The target was a heme-binding protein from Pseudomonadota.

Target sequence: MSLELASKAVDGAIKDCRKKGYSVAVAVVDRGGNVTALLRDRFAGPHTIETAIRKAWTANSFRQSTAVLAGMLKEGRIPDQVQHNPGALLVGGGLVITAQGETLGGIGVSGAPPGSSERDSIDGACAEAGLAAIWEDLELAE

Starting minibinder sequence: REFTEAEAQRAKNIFVKVHGEKVRKLTPKFAKSTGGRKQLSFELETDDADYDVVLMLTPEELAAQ

This is the structural model for those sequences.
Amino acid sequence: MSLELASKAVDGAIKDCRKKGYSVAVAVVDRGGNVTALLRDRFAGPHTIETAIRKAWTANSFRQSTAVLAGMLKEGRIPDQVQHNPGALLVGGGLVITAQGETLGGIGVSGAPPGSSERDSIDGACAEAGLAAIWEDLELAE
Amino acid sequence: REFTEAEAQRAKNIFVKVHGEKVRKLTPKFAKSTGGRKQLSFELETDDADYDVVLMLTPEELAAQ
């Protein structure tokens, strides 16, 4: 995952949330879970930085959206102890970055209000817009 | 803690290239070396919004113009 690609994903997500009227932080991590790019709108709470990072890390590490993981937790399909990892955050708003079937990293968004359910995440919708902004680049990755 | 002038200019160039926003002011916060990479943390005022930014750069990315 290049810095330029990560920054484009961050840009797409933060601007989508801004269009929706929300100030957020967005983080992209590489496959190793290291932050490659992060942007926080200065109106978003400072807590959103770490929260966005943890969502990105969780999606990358488990290779699954944090909304789906939250549902699995609620349904008892994964043990509660997963949340004891200090980097983990099983809350909607984290998505996997995939190119041609390969995991490149994760994106996390924090700062929008909760949706109507764990699977209906406004932060997650913004993260999807970030992936959409780099979709063609992901198809051409290699 | 110490940004170089070259690093500040590189961070501005990356931001403008990717986000397309005109940078009015960059305020360095700190720089930290980790595992052959350098983390640049700064505040940015643009025509569109004000941000906190973190970029993690390789030596090659730091040296590029």

All structures, and every verdict on whether a mutation strengthened, weakened or maintained binding, were computed rather than measured.

## Variant 1: Glycine in a loop

The binder mutation A49->G was predicted to be severely damaging. Both residues only grazed target R18, although binder D52 stopped packing against target R40. Glycine may have loosened the loop leading into the binder's third strand, which paired with a target strand.

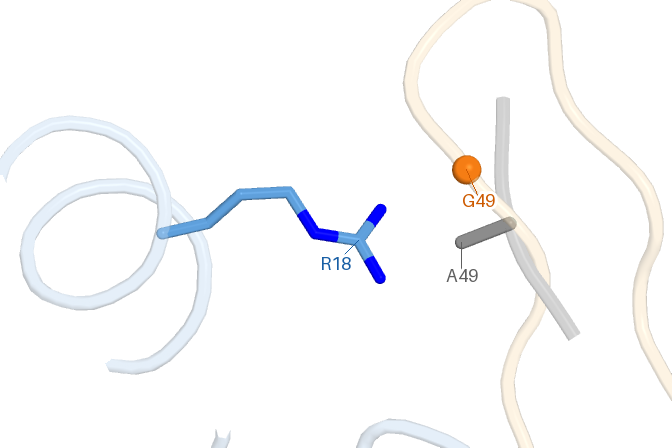
A49->G near target R18, with the old side chain gray, the new one orange and the target blue. Each close-up shows one of several predicted models, with close polar atoms joined by dashes; the text counts only contacts that most of the models share.

## Variant 2: Glutamine on the third strand

With V54->Q, predicted affinity was higher, and this variant became the incumbent. Like valine, glutamine lay against target L38 and shared a backbone hydrogen bond with it, so the contacts did not explain the gain.

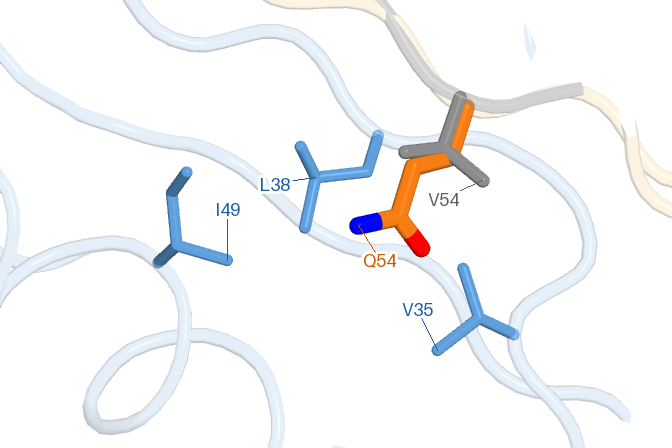
V54->Q with target V35, L38 and I49.

## Variant 3: Leucine in the first helix

F15->L was predicted to be damaging. Phenylalanine had rested on target L39, whereas leucine found no lasting contact, and binder L57 also lost touch with target L3. The smaller side chain probably could not fill the space beside L39.

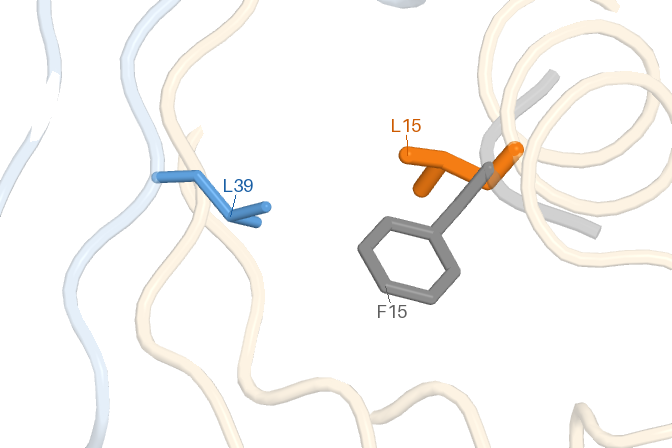
F15->L beside target L39.

## Variant 4: Histidine at position 21

Predicted affinity was lower after the loop mutation E21->H. Glutamate had formed a salt bridge with target K15 while sitting near the similarly charged target D11. Histidine hydrogen-bonded to D11 instead, apparently too little compensation for the lost bridge.

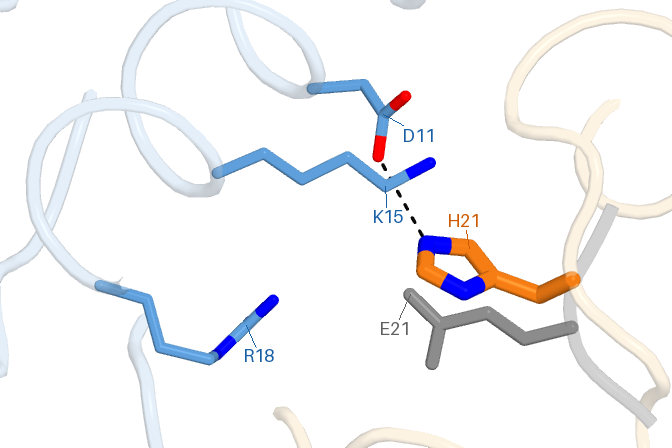
E21->H among target D11, K15 and R18.

## Variant 5: Methionine at position 54

Q54->M was predicted to be tolerated. Methionine kept the contacts with target L38 and reached target V35, whose backbone gained a hydrogen bond from binder Q39. These additions brought no clear benefit, and glutamine stayed.

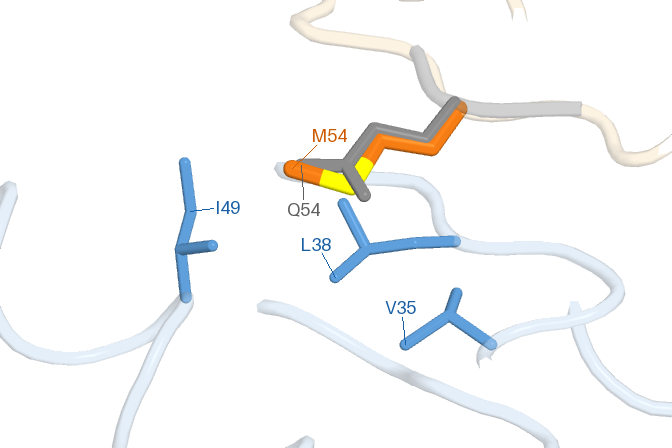
Q54->M with target V35, L38 and I49.

## Variant 6: Leucine at position 54

Q54->L lowered predicted affinity. The backbone bond to target L38 survived, but the packing there vanished, as did the bridge from binder E21 to target K15 and the packing of binder Y51 on target R18. Since glutamine and methionine both outperformed valine and leucine, reach seemed to matter more than hydrophobicity.

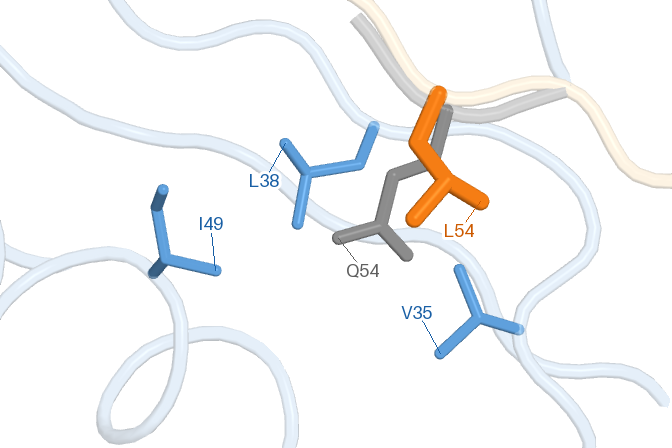
Q54->L with target V35, L38 and I49.

## Variant 7: Leucine at position 21

E21->L was predicted to be highly damaging. The salt bridge to target K15 gave way to a glancing contact. A hydrocarbon side chain was probably a poor match for this charged patch, even though it removed the repulsion from target D11.

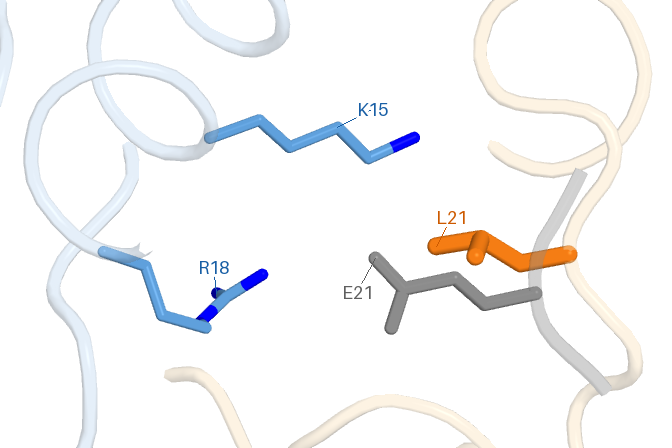
E21->L near target K15 and R18.

## Variant 8: Aspartate and valine

The pair E21->D/Q54->V had lower predicted affinity than the incumbent. The shorter aspartate only brushed target K15, while valine preserved the contacts with target L38. Valine had already fared worse than glutamine here, so aspartate's share of the loss was unclear.

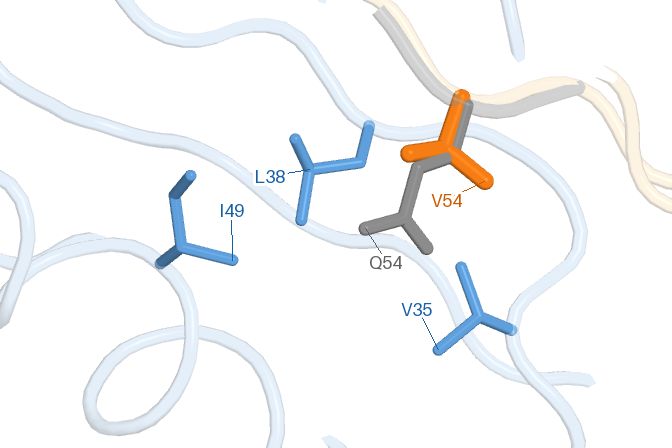
Q54->V with target V35, L38 and I49.

## Variant 9: Isoleucine at position 49

A49->I was predicted to be damaging. Isoleucine pressed against target R18 and D41, which alanine had hardly reached, but binder Y51 lost its packing on R18 and binder E21 its bridge to target K15. The bulk may have disturbed more useful contacts; alanine perhaps offered compactness without glycine's flexibility.

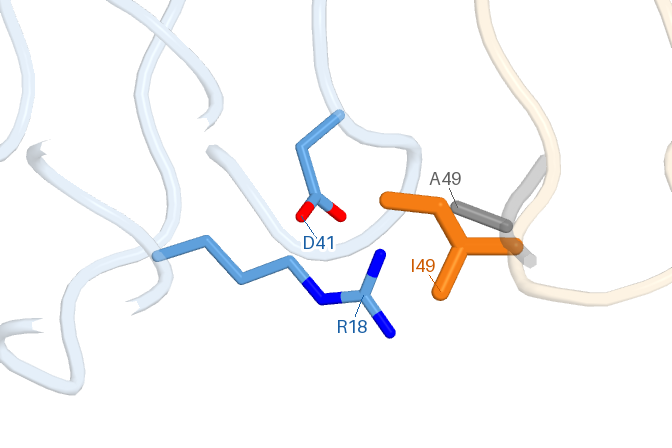
A49->I with target R18 and D41.

## Variant 10: Two helix neighbors

Predicted affinity was far lower with V18->N/H19->R. Valine's packing against target E4, S7 and K8 was replaced by a hydrogen bond to the E4 backbone. Arginine formed a salt bridge with target D11, histidine's former hydrogen-bond partner, but brought positive charge close to target K15 and R18. Lost packing, repulsion or both could have been responsible.

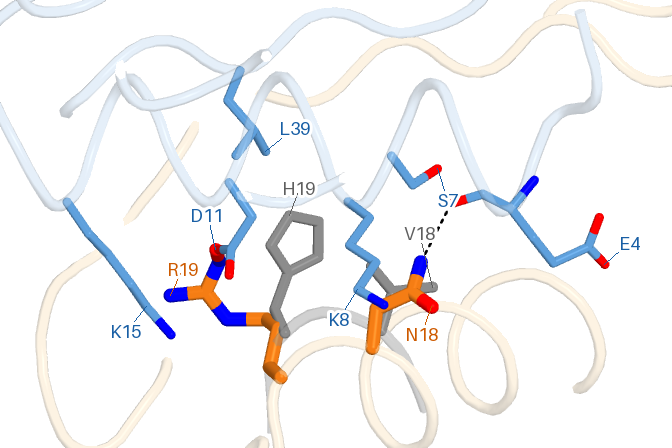
V18->N/H19->R with target E4, S7, K8, D11, K15 and L39.

## Variant 11: Aspartate and threonine

E21->D/V53->T was predicted to be strongly damaging. Aspartate held no stable target contact, and threonine traded valine's packing on target L39 for a hydrogen bond to the target L38 backbone. Binder F15, Y51 and L57 lost packing too. A polar group may have unsettled the hydrophobic cluster around L39, but neither mutation was tested alone.

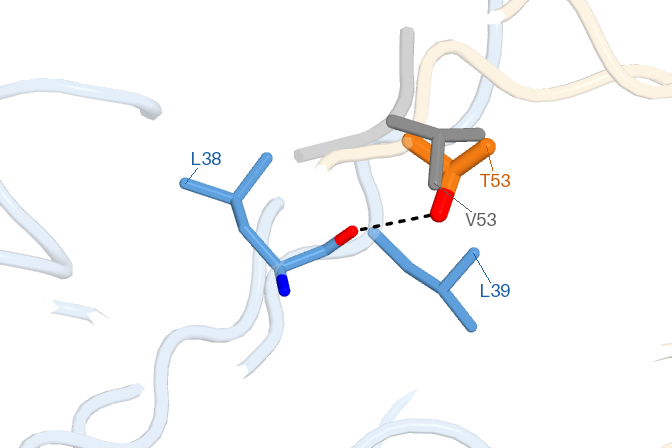
V53->T beside target L38 and L39.

## Variant 12: A ring at position 14

I14->F, in the binder's first helix, was predicted to be advantageous and joined Q54 in the incumbent. Isoleucine had touched only target L3, whereas phenylalanine also covered target E4 and S7, suggesting a fuller fit against the target helix. Binder E21 additionally gained a salt bridge to target R18.

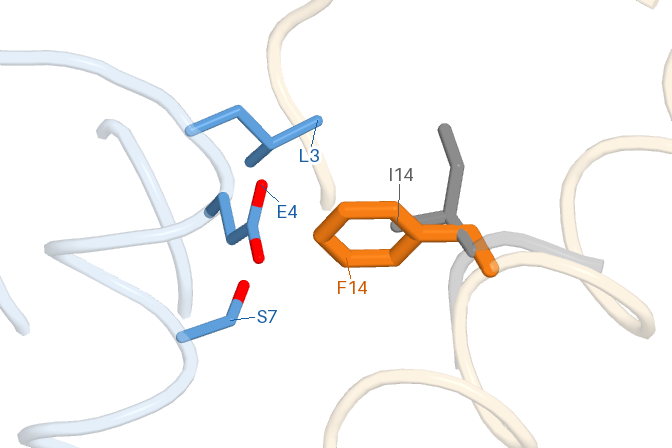
I14->F against target L3, E4 and S7.

## Variant 13: A longer acid

D48->E left predicted affinity about the same, and the incumbent stood. Glutamate turned a marginal contact with target R18 into a salt bridge. The cost of ordering and desolvating this loop side chain may have offset the attraction.

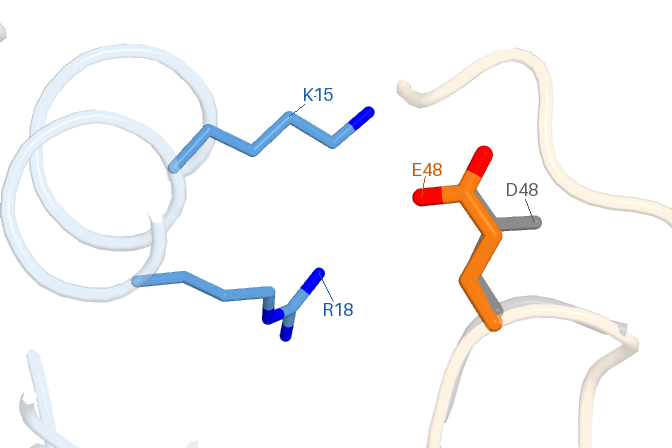
D48->E near target K15 and R18.

## Variant 14: Two charged positions

Together, K17->R/D48->E were predicted to be tolerated, but were not adopted. Arginine kept lysine's salt bridge to target E4, and glutamate again bridged to target R18 without evident benefit.

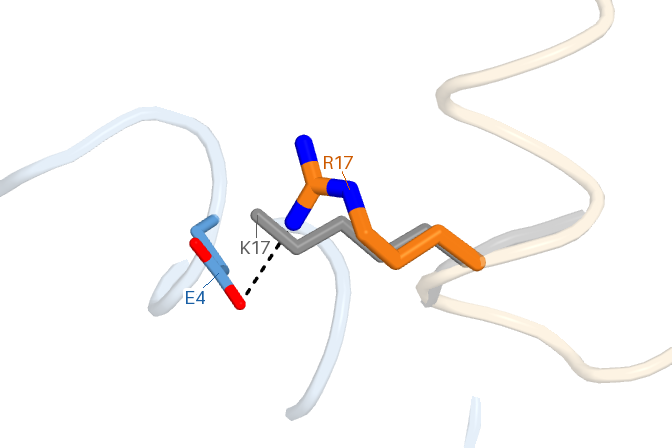
K17->R beside target E4.

## Variant 15: Arginine alone

By itself, K17->R left predicted affinity essentially unchanged. Either positive side chain could pair with target E4 from the first helix, so the two appeared interchangeable. The incumbent kept lysine.

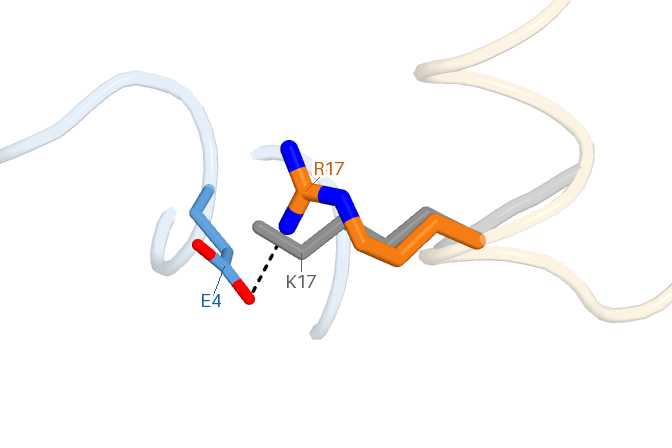
K17->R with target E4.

## Variant 16: Threonine at position 48

D48->T was predicted to be tolerated and was not carried forward. Threonine, like aspartate, merely skimmed target R18. Binder E21 lost its bridge to target K15, perhaps cushioned by its remaining bridge to R18.

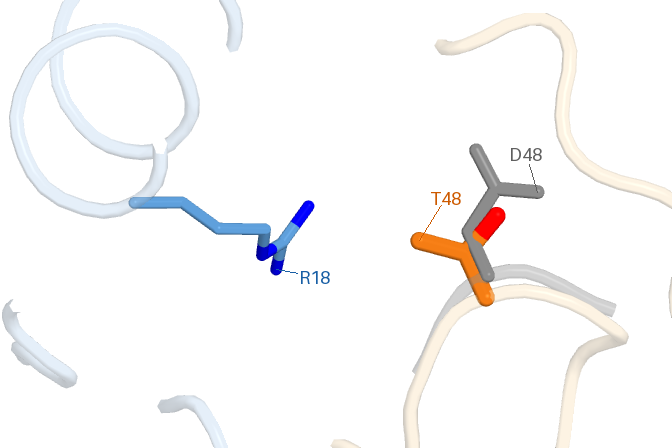
D48->T near target R18.

## Variant 17: Changes on two strands

Predicted affinity was higher with L44->V/L57->F, and both entered the incumbent. Position 44, on the second strand, had no persistent target contact before or after, while phenylalanine took over leucine's packing on target L3. Binder Q39 gained a hydrogen bond to the target V35 backbone and binder L55 met target A37, although binder E61 left L3. The sheet may have settled differently, but neither mutation could be credited individually.

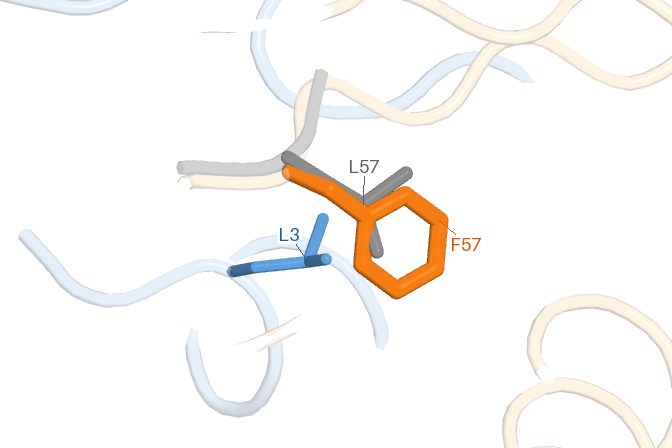
L57->F against target L3.

## Variant 18: Position 48 revisited

On the new incumbent, D48->E was again predicted to be tolerated. Aspartate had no consistent target contact and glutamate scarcely reached target R18, fitting a peripheral role. Aspartate stayed.

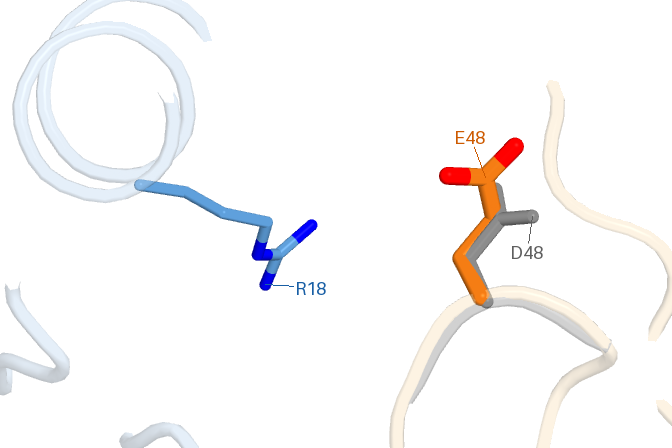
D48->E near target R18.

## Variant 19: Alanine at position 15

F15->A sharply lowered predicted affinity. Contact with target L39 disappeared, binder V18 shifted from target K8 to D11, and binder H19 lost its packing on target D11 and its backbone hydrogen bond to target K15. The ring probably helped seat the helix as well as covering L39.

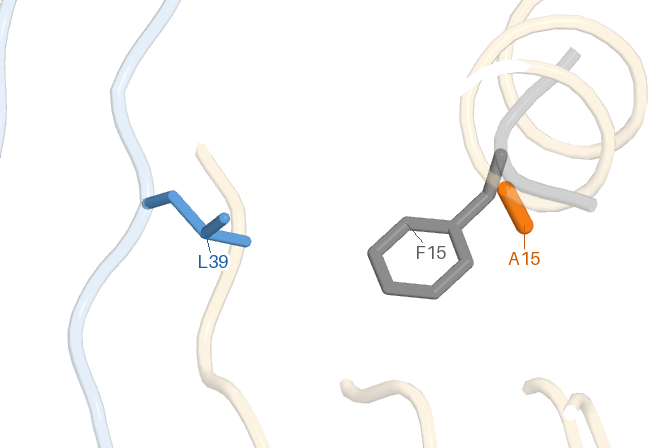
F15->A beside target L39.

## What this target wants

The best design came from variant 17 and carried I14->F/L44->V/V54->Q/L57->F. Its predicted affinity was far higher than the starting design's, and its interface was modelled with confidence.

Final sequence: REFTEAEAQRAKNFFVKVHGEKVRKLTPKFAKSTGGRKQLSFEVETDDADYDVQLMFTPEELAAQ

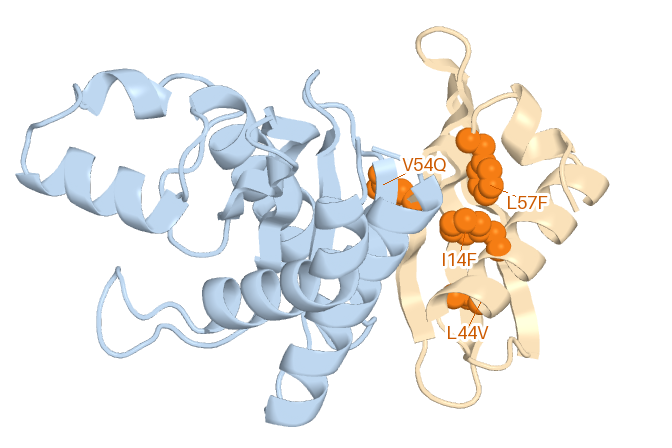
The final complex, with the target pale blue, the binder pale orange and side chains differing from the start as orange spheres.

The predictions favored a binder that paired one strand with the target and laid a helix alongside. Binder D50, D52, Q54 and M56 made backbone hydrogen bonds to target R42, R40, L38 and T36, respectively. Position 54 did best with a long side chain, glutamine or methionine. Binder F15, Y51 and V53 covered target L39, while binder F14, L55 and F57 gathered around target L3. The evidence for aromatic rings was clearest at positions 14 and 15.

Around these hydrophobic patches, the predictions favored glutamate at binder position 21, facing target K15 and R18, and alanine at 49. Position 17 accepted lysine or arginine opposite target E4, and position 48 accepted aspartate, glutamate or threonine.

They argued against shrinking binder F15, removing the charge at 21, placing valine or leucine at 54, and using glycine or isoleucine at 49. Binder V18, H19 and V53 also looked worth preserving, although each was changed only as part of a pair.